User: The target is a bacterial cytotoxin.

Target sequence: MVLNKYKLNLPHAVRNLIQKLHPDIKRKIRAALEMILENPTIGKALKEELEGLWSFRVGKFRIIYRVSGNKTLDIIAIGPRMNIYRETFYLVKKEN

Starting minibinder: SSPSYVSRIFRRRFRRLVRSKDIRALRAAMQFLDMIAEDARDAKDPKERRELRRIYRFFRSLIRRALAQ

Predicted structure:
Amino acid sequence: MVLNKYKLNLPHAVRNLIQKLHPDIKRKIRAALEMILENPTIGKALKEELEGLWSFRVGKFRIIYRVSGNKTLDIIAIGPRMNIYRETFYLVKKEN
Amino acid sequence: SSPSYVSRIFRRRFRRLVRSKDIRALRAAMQFLDMIAEDARDAKDPKERRELRRIYRFFRSLIRRALAQ
């Protein structure tokens, strides 16, 4: 019996982001997505309020994804790690 | 600067985390601190490292205050 890999749900914004990346990092991101689709557990599972989300580092980039019950993988965040942390920093600063 | 994508789901969950005083939410925030600390150790650009450390200290301070309440 052949095991099916997961189906990627890729928002247009993410597709456009990846298409505009420098070829070296674009290649690494696409390879990482393929590896995640074959085995989503290669990432780091997040816990508590972030439960159900996974994190995978690709150089300076990070992919945060969700695994759904229909063997679907949703991209929740992707980009340079610094930019993702800046986004969370500003969210917290606005709340305080 | 390279673009990034952060979904509405992630923003909503992170806001809930920050507002919560529940130990489970604080434990998730500690996981996020560990990610930032790891990236700061791996950063080769001194300016990036300094910014990561600043962001780390900000979140650590928030968590400490939440735990003291």
């Amino acid at each position: 019996m052949v095991l099916n890999k997961y189906k990627l749900n890729l928002p247009h914004a993410v597709r456009n982001l990846i298409q505009k990346l420098h070829p070296d990092i674009k290649r690494k991101i696409r390879a990482a997505l393929e590896m995640i689709l074959e085995n989503p557990t290669i990432g780091k599972a997040l816990k508590e309020e972030l439960e159900g989300l996974w994190s995978f580092r690709v150089g300076k980039f990070r992919i945060i994804y969700r695994v759904s019950g229909n063997k679907t993988l949703d991209i929740i965040a992707i980009g340079p790690r610094m930019n993702i942390y800046r986004e969370t920093f500003y969210l917290v600063k606005k709340e305080n | 600067s390279s673009p990034s994508y952060v979904s509405r789901i992630f923003r909503r969950r992170f806001r809930r985390l920050v507002r919560s005083k529940d130990i489970r939410a604080l434990r998730a925030a500690m996981q996020f601190l560990d990610m930032i600390a790891e990236d700061a150790r791996d950063a080769k650009d001194p300016k990036e490292r300094r910014e990561l450390r600043r962001i780390y200290r900000f979140f650590r301070s928030l968590i400490r205050r939440a735990l003291a309440q």

Every structure and binding outcome here comes from prediction, and none from measurement. What do R19F and F32L do together as a first step?

Reply: Predicted affinity is essentially unchanged, so the starting design remains the parent sequence. In the binder's first helix, Arg19 forms a salt bridge with target Glu95, whereas Phe19 only rests against it. In the second helix, Leu32 keeps Phe32's contact with target Tyr85 but not with Thr88.

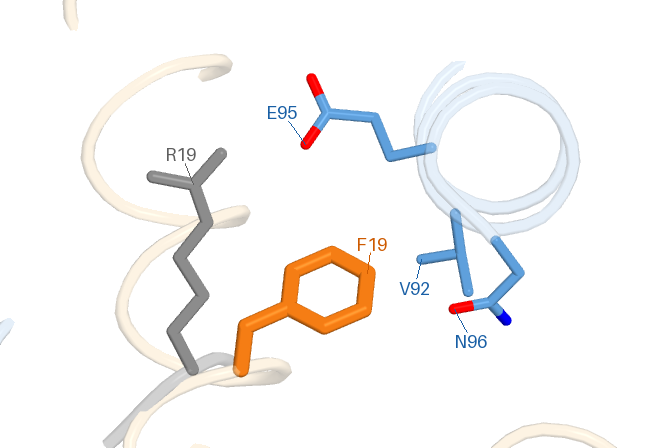
R19F near target Val92, Glu95 and Asn96, with the old side chain gray, the new one orange and target residues blue. The close-ups each come from a single predicted structure, whose polar contacts are dashed; the discussion ignores those that don't recur across predictions.

User: What about Y5W with F14N?

Reply: Predicted affinity decreases, and the pair is dropped. Tyr5, in the binder's opening loop, lies against target Pro11, Ala13, Val14, Ile76 and Ile78, while binder Phe14 meets target Thr88 and Val92. The variant cannot be placed reliably. Tryptophan may fit poorly, or asparagine may give up useful hydrophobic contact, but this step cannot separate the two.

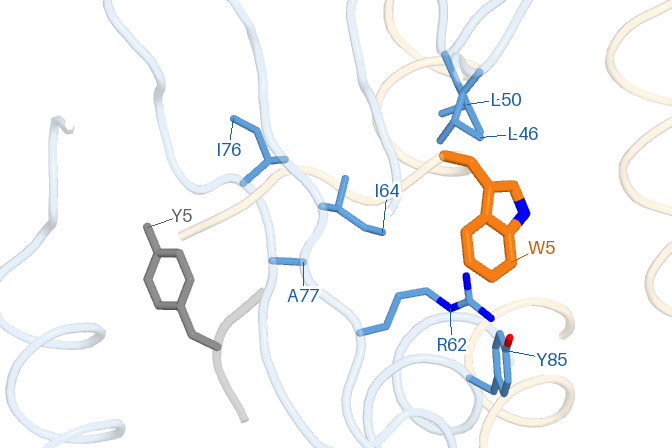
Y5W, with the variant laid onto the earlier pose, near target residues including Ile64, Ile76 and Ala77.

User: How does R16Y fare?

Reply: Predicted affinity holds about level, and the parent sequence stays. In the first helix, a salt bridge to target Glu49 gives way to tyrosine packing against the same residue, suggesting that this charge pair is dispensable.

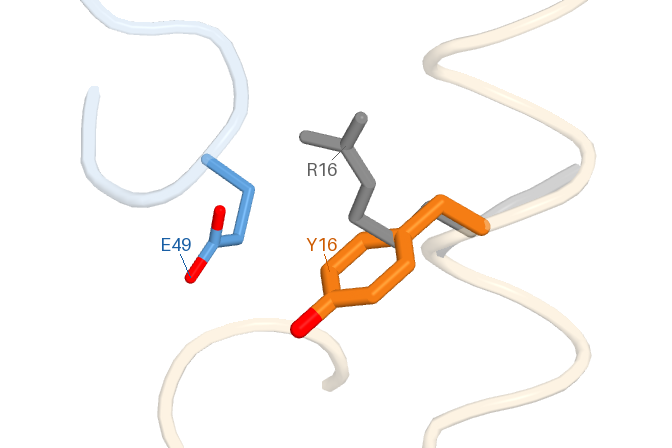
R16Y beside target Glu49.

User: And F32G with L52I?

Reply: The pair decreases predicted affinity and is not kept. Binder Phe32 covers target Tyr85 and Thr88, and Leu52, in the third helix, touches target Met82 and Tyr85. The variant's position is uncertain. Glycine removes the ring and may loosen the helix, though neither change can be blamed alone.

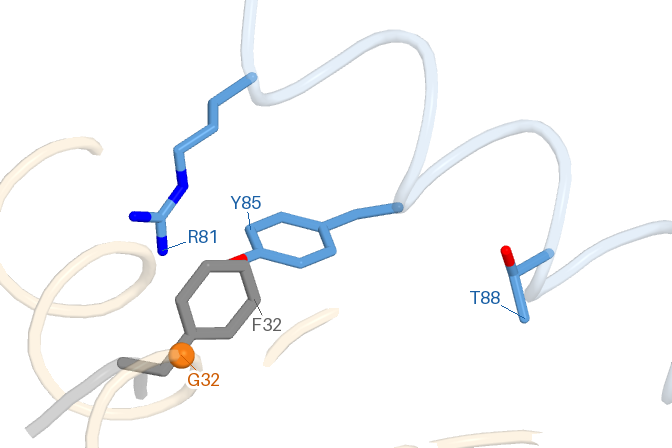
F32G near target Arg81, Tyr85 and Thr88.

User: What happens with R11V?

Reply: Predicted affinity increases, and Val11 enters the parent sequence. This first-helix position loses its salt bridge to target Glu87 but still touches Leu91. Binder Ser4 now hydrogen-bonds to that glutamate, and binder Val6 reaches target Ile84. A compact hydrophobic side chain may suit the leucine while letting the opening loop settle.

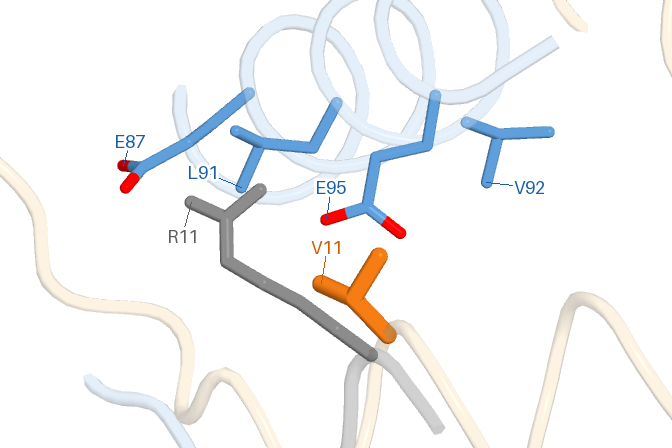
R11V near target Glu87, Leu91, Val92 and Glu95.

User: What does E51D do?

Reply: It decreases predicted affinity, so Glu51 stays in the third helix. Both acids touch target Met82 and form a salt bridge with Arg86, but the shorter aspartate no longer lies along that arginine. Reach may therefore matter as well as charge.

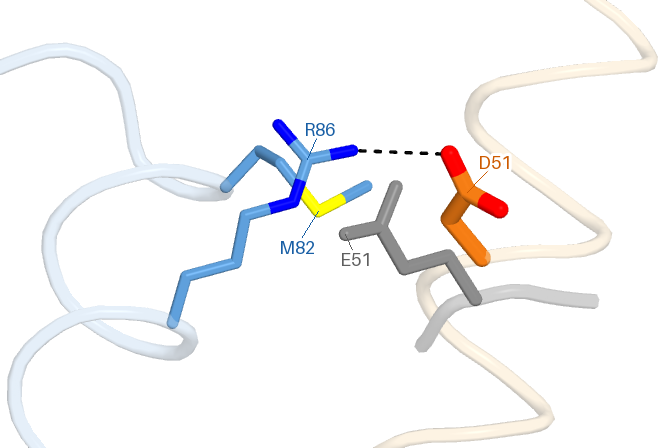
E51D beside target Met82 and Arg86.

User: How about I36L with D39N?

Reply: Predicted affinity decreases sharply, and both are discarded. In the second helix, Ile36 touches target Tyr85, while Asp39 hydrogen-bonds to that tyrosine and forms salt bridges with target Arg57, Arg62 and Arg81. No dependable binding mode emerges for the variant. Removing the charge facing those arginines is a plausible cause, although I36L may contribute.

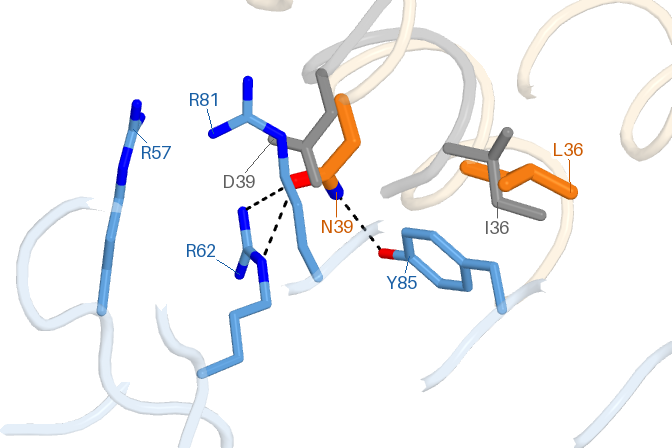
D39N and I36L near target Arg57, Arg62, Arg81 and Tyr85.

User: What follows from R15T?

Reply: An increase in predicted affinity, so Thr15 is carried forward. Arg15, in the first helix, touches target Val92, pairs with Glu95 and hydrogen-bonds to Asn96. Threonine only grazes Val92 and Glu95, so the contacts do not explain the gain.

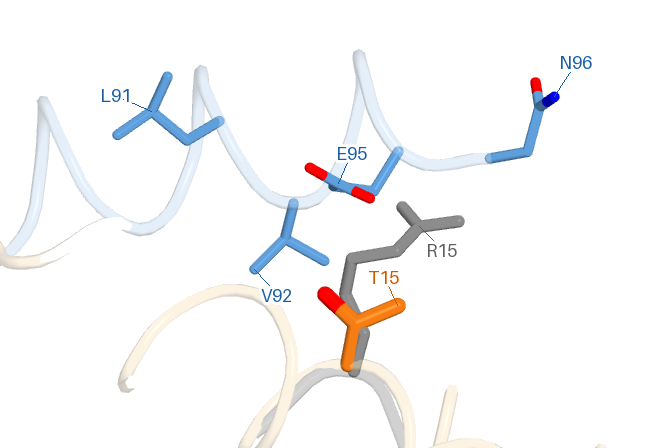
R15T near target Leu91, Val92, Glu95 and Asn96.

User: And Q31W?

Reply: Predicted affinity decreases greatly, and the parent sequence keeps Gln31. Either side chain reaches from the second helix to target Leu46 and Lys47, but only glutamine hydrogen-bonds to the Lys47 backbone. Extra bulk apparently cannot replace that bond.

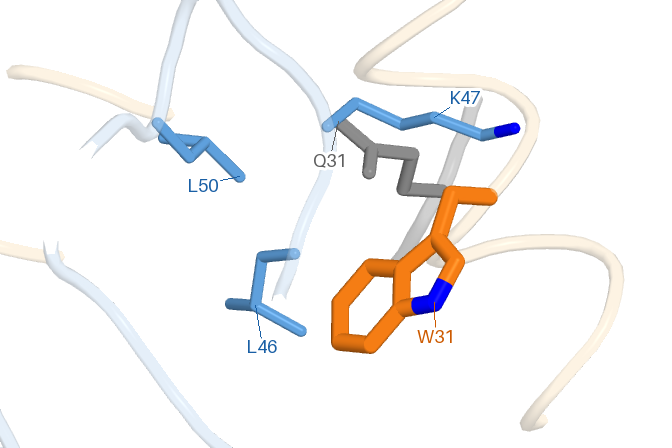
Q31W near target Leu46, Lys47 and Leu50.

User: What is the effect of I55M?

Reply: A large decrease in predicted affinity rules it out. Ile55, in the third helix, sits against target Tyr85, Arg86 and Phe89. Methionine trades Phe89 for target Met82, which suggests that branched isoleucine better fits this aromatic patch.

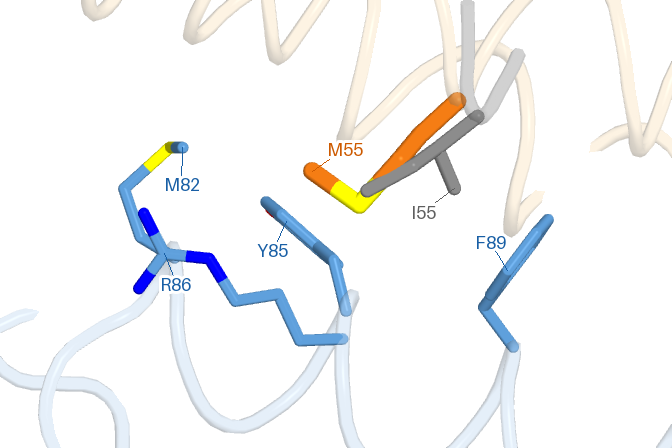
I55M among target Met82, Tyr85, Arg86 and Phe89.

User: How does L52F do?

Reply: Predicted affinity decreases, so it is set aside. Phenylalanine touches target Met82 and Tyr85 just as leucine does, but binder Ile55 loses target Arg86, and binder Phe59 loses target Val92. The rigid ring may nudge the third helix out of position.

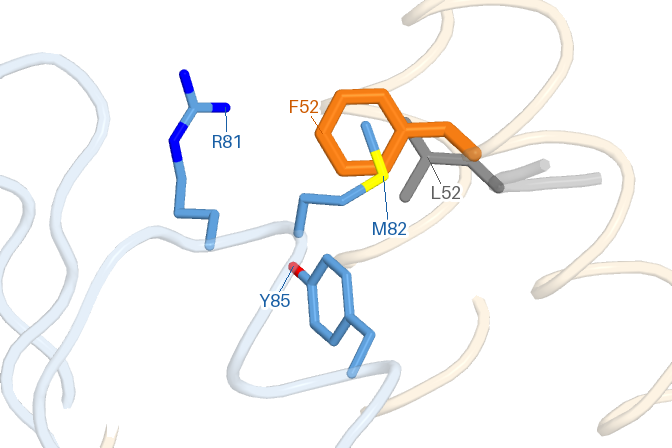
L52F near target Arg81, Met82 and Tyr85.

User: What about T15A?

Reply: This change increases predicted affinity and joins the parent sequence. Alanine nestles against target Val92 and Glu95, which threonine only brushes. Binder Arg19 gains a hydrogen bond to the Val92 backbone, and binder Arg13 a salt bridge with target Glu49. A small, helix-favoring residue probably lets the first helix sit closer.

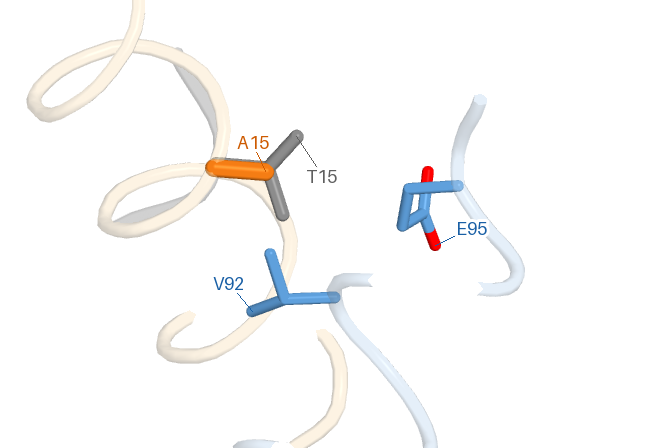
T15A beside target Val92 and Glu95.

User: And L62R?

Reply: Predicted affinity decreases steeply, and Leu62 is retained. This third-helix leucine lightly touches target Val92, whereas arginine lies against Asn96. Binder Ala15 and Arg19 also lose their contacts with Val92, so the long, charged side chain may disturb the first helix's fit.

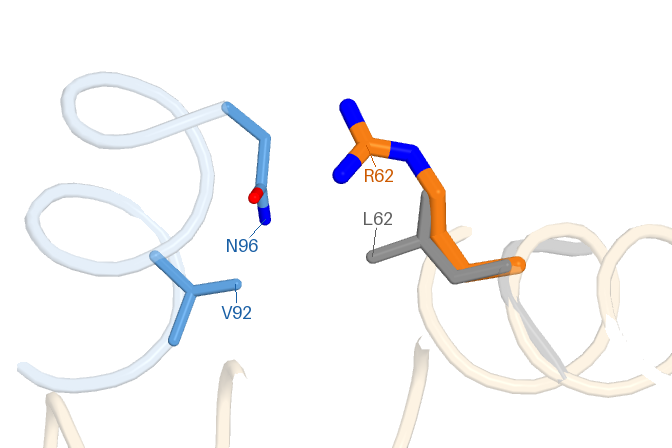
L62R near target Val92 and Asn96.

User: What do D22E and F59L do together?

Reply: They decrease predicted affinity substantially, and neither is kept. Binder loop position 22 stays near the like charge of target Glu49 with either acid. In the third helix, Phe59 spans target Thr88, Phe89 and Val92, while leucine scarcely reaches Val92. Lost aromatic packing seems the likelier cause, but it is not isolated here.

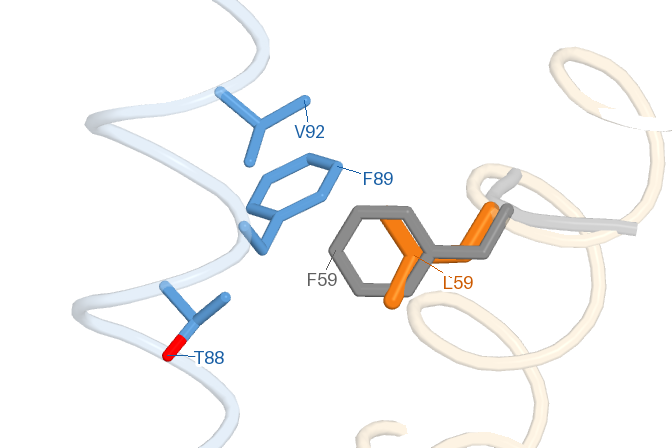
F59L near target Thr88, Phe89 and Val92.

User: How about K21P with L52M?

Reply: Predicted affinity increases, and both pass into the parent sequence. Binder loop position 21 has no lasting contact with the target before or after. Met52 keeps leucine's contact with target Met82 but loses Tyr85, so the contacts offer no clear explanation. Proline might stiffen the loop, or flexible methionine might fit more easily, but neither earns the credit alone.

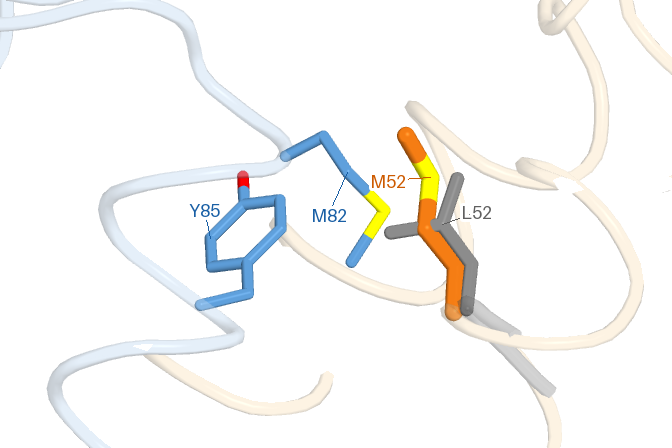
L52M beside target Met82 and Tyr85.

User: What happens with V6A?

Reply: There is a large decrease in predicted affinity, so Val6 stays in the opening loop. Valine touches target Ala77, Ile84 and Glu87, while alanine meets Ile78 instead. Contacts along the first helix also shift, suggesting that valine helps hold this whole segment in place.

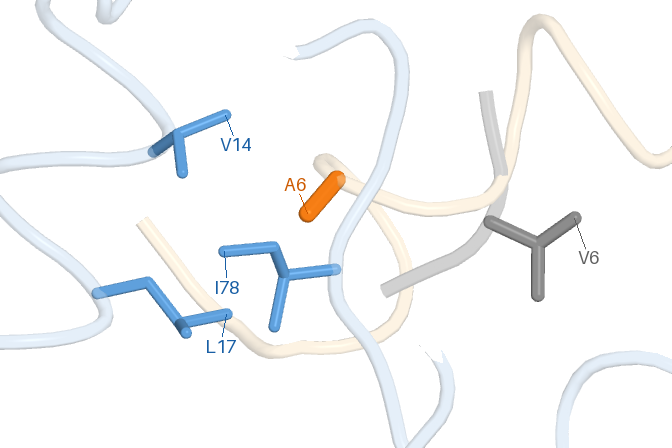
V6A, with the old binder laid onto the new pose, near target Val14, Leu17 and Ile78.

User: And F10Y?

Reply: Predicted affinity decreases sharply, and the change is dropped. Phe10, in the first helix, rests on target Leu53 and Ile76. Tyrosine meets target Leu50 instead, and binder Tyr5 loses target Pro11 and Ala13. The added hydroxyl may be hard to bury in this hydrophobic site, forcing a rearrangement.

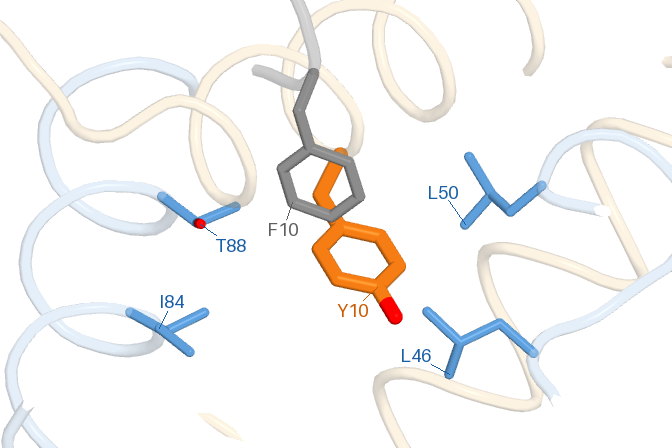
F10Y, with the old binder laid onto the new pose, near target Leu46, Leu50, Ile84 and Thr88.

User: Which design is best overall?

Reply: The one carrying R11V, R15A (by way of threonine), K21P and L52M. Its predicted affinity is far above the starting design's, and its interface is modelled with confidence.

Final sequence: SSPSYVSRIFVRRFARLVRSPDIRALRAAMQFLDMIAEDARDAKDPKERREMRRIYRFFRSLIRRALAQ

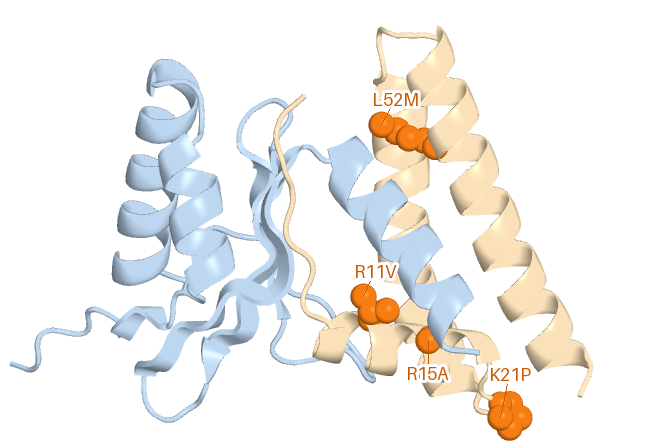
The final complex, with the target pale blue, the binder pale orange and side chains that differ from the start as orange spheres.

User: What does this target want from a binder?

Reply: The predictions favor closely fitted hydrophobic contacts with a few polar anchors. In the opening loop, binder Tyr5 and Ser7 pair their backbones with target Ile78 and Ile76. Nearby, the binder does best with valine at 6 and phenylalanine at 10. Along the target helix from Met82 to Glu95, the favored binder residues are compact Val11, small Ala15, branched Ile55 and probably aromatic Phe59. Binder Pro21 and Met52 are supported only as a pair.

The favored polar anchors are binder Gln31 for the target Lys47 backbone, binder Glu51 for target Arg86, and probably binder Asp39 for the target's arginine cluster. Salt bridges from the first helix appear largely expendable.

The predictions argue against shrinking binder position 6 or 51, adding a hydroxyl at 10, putting bulky rings at 31 or 52, and using methionine at 55 or arginine at 62. Less certainly, they also disfavor removing the charge at 39 or the ring at 59.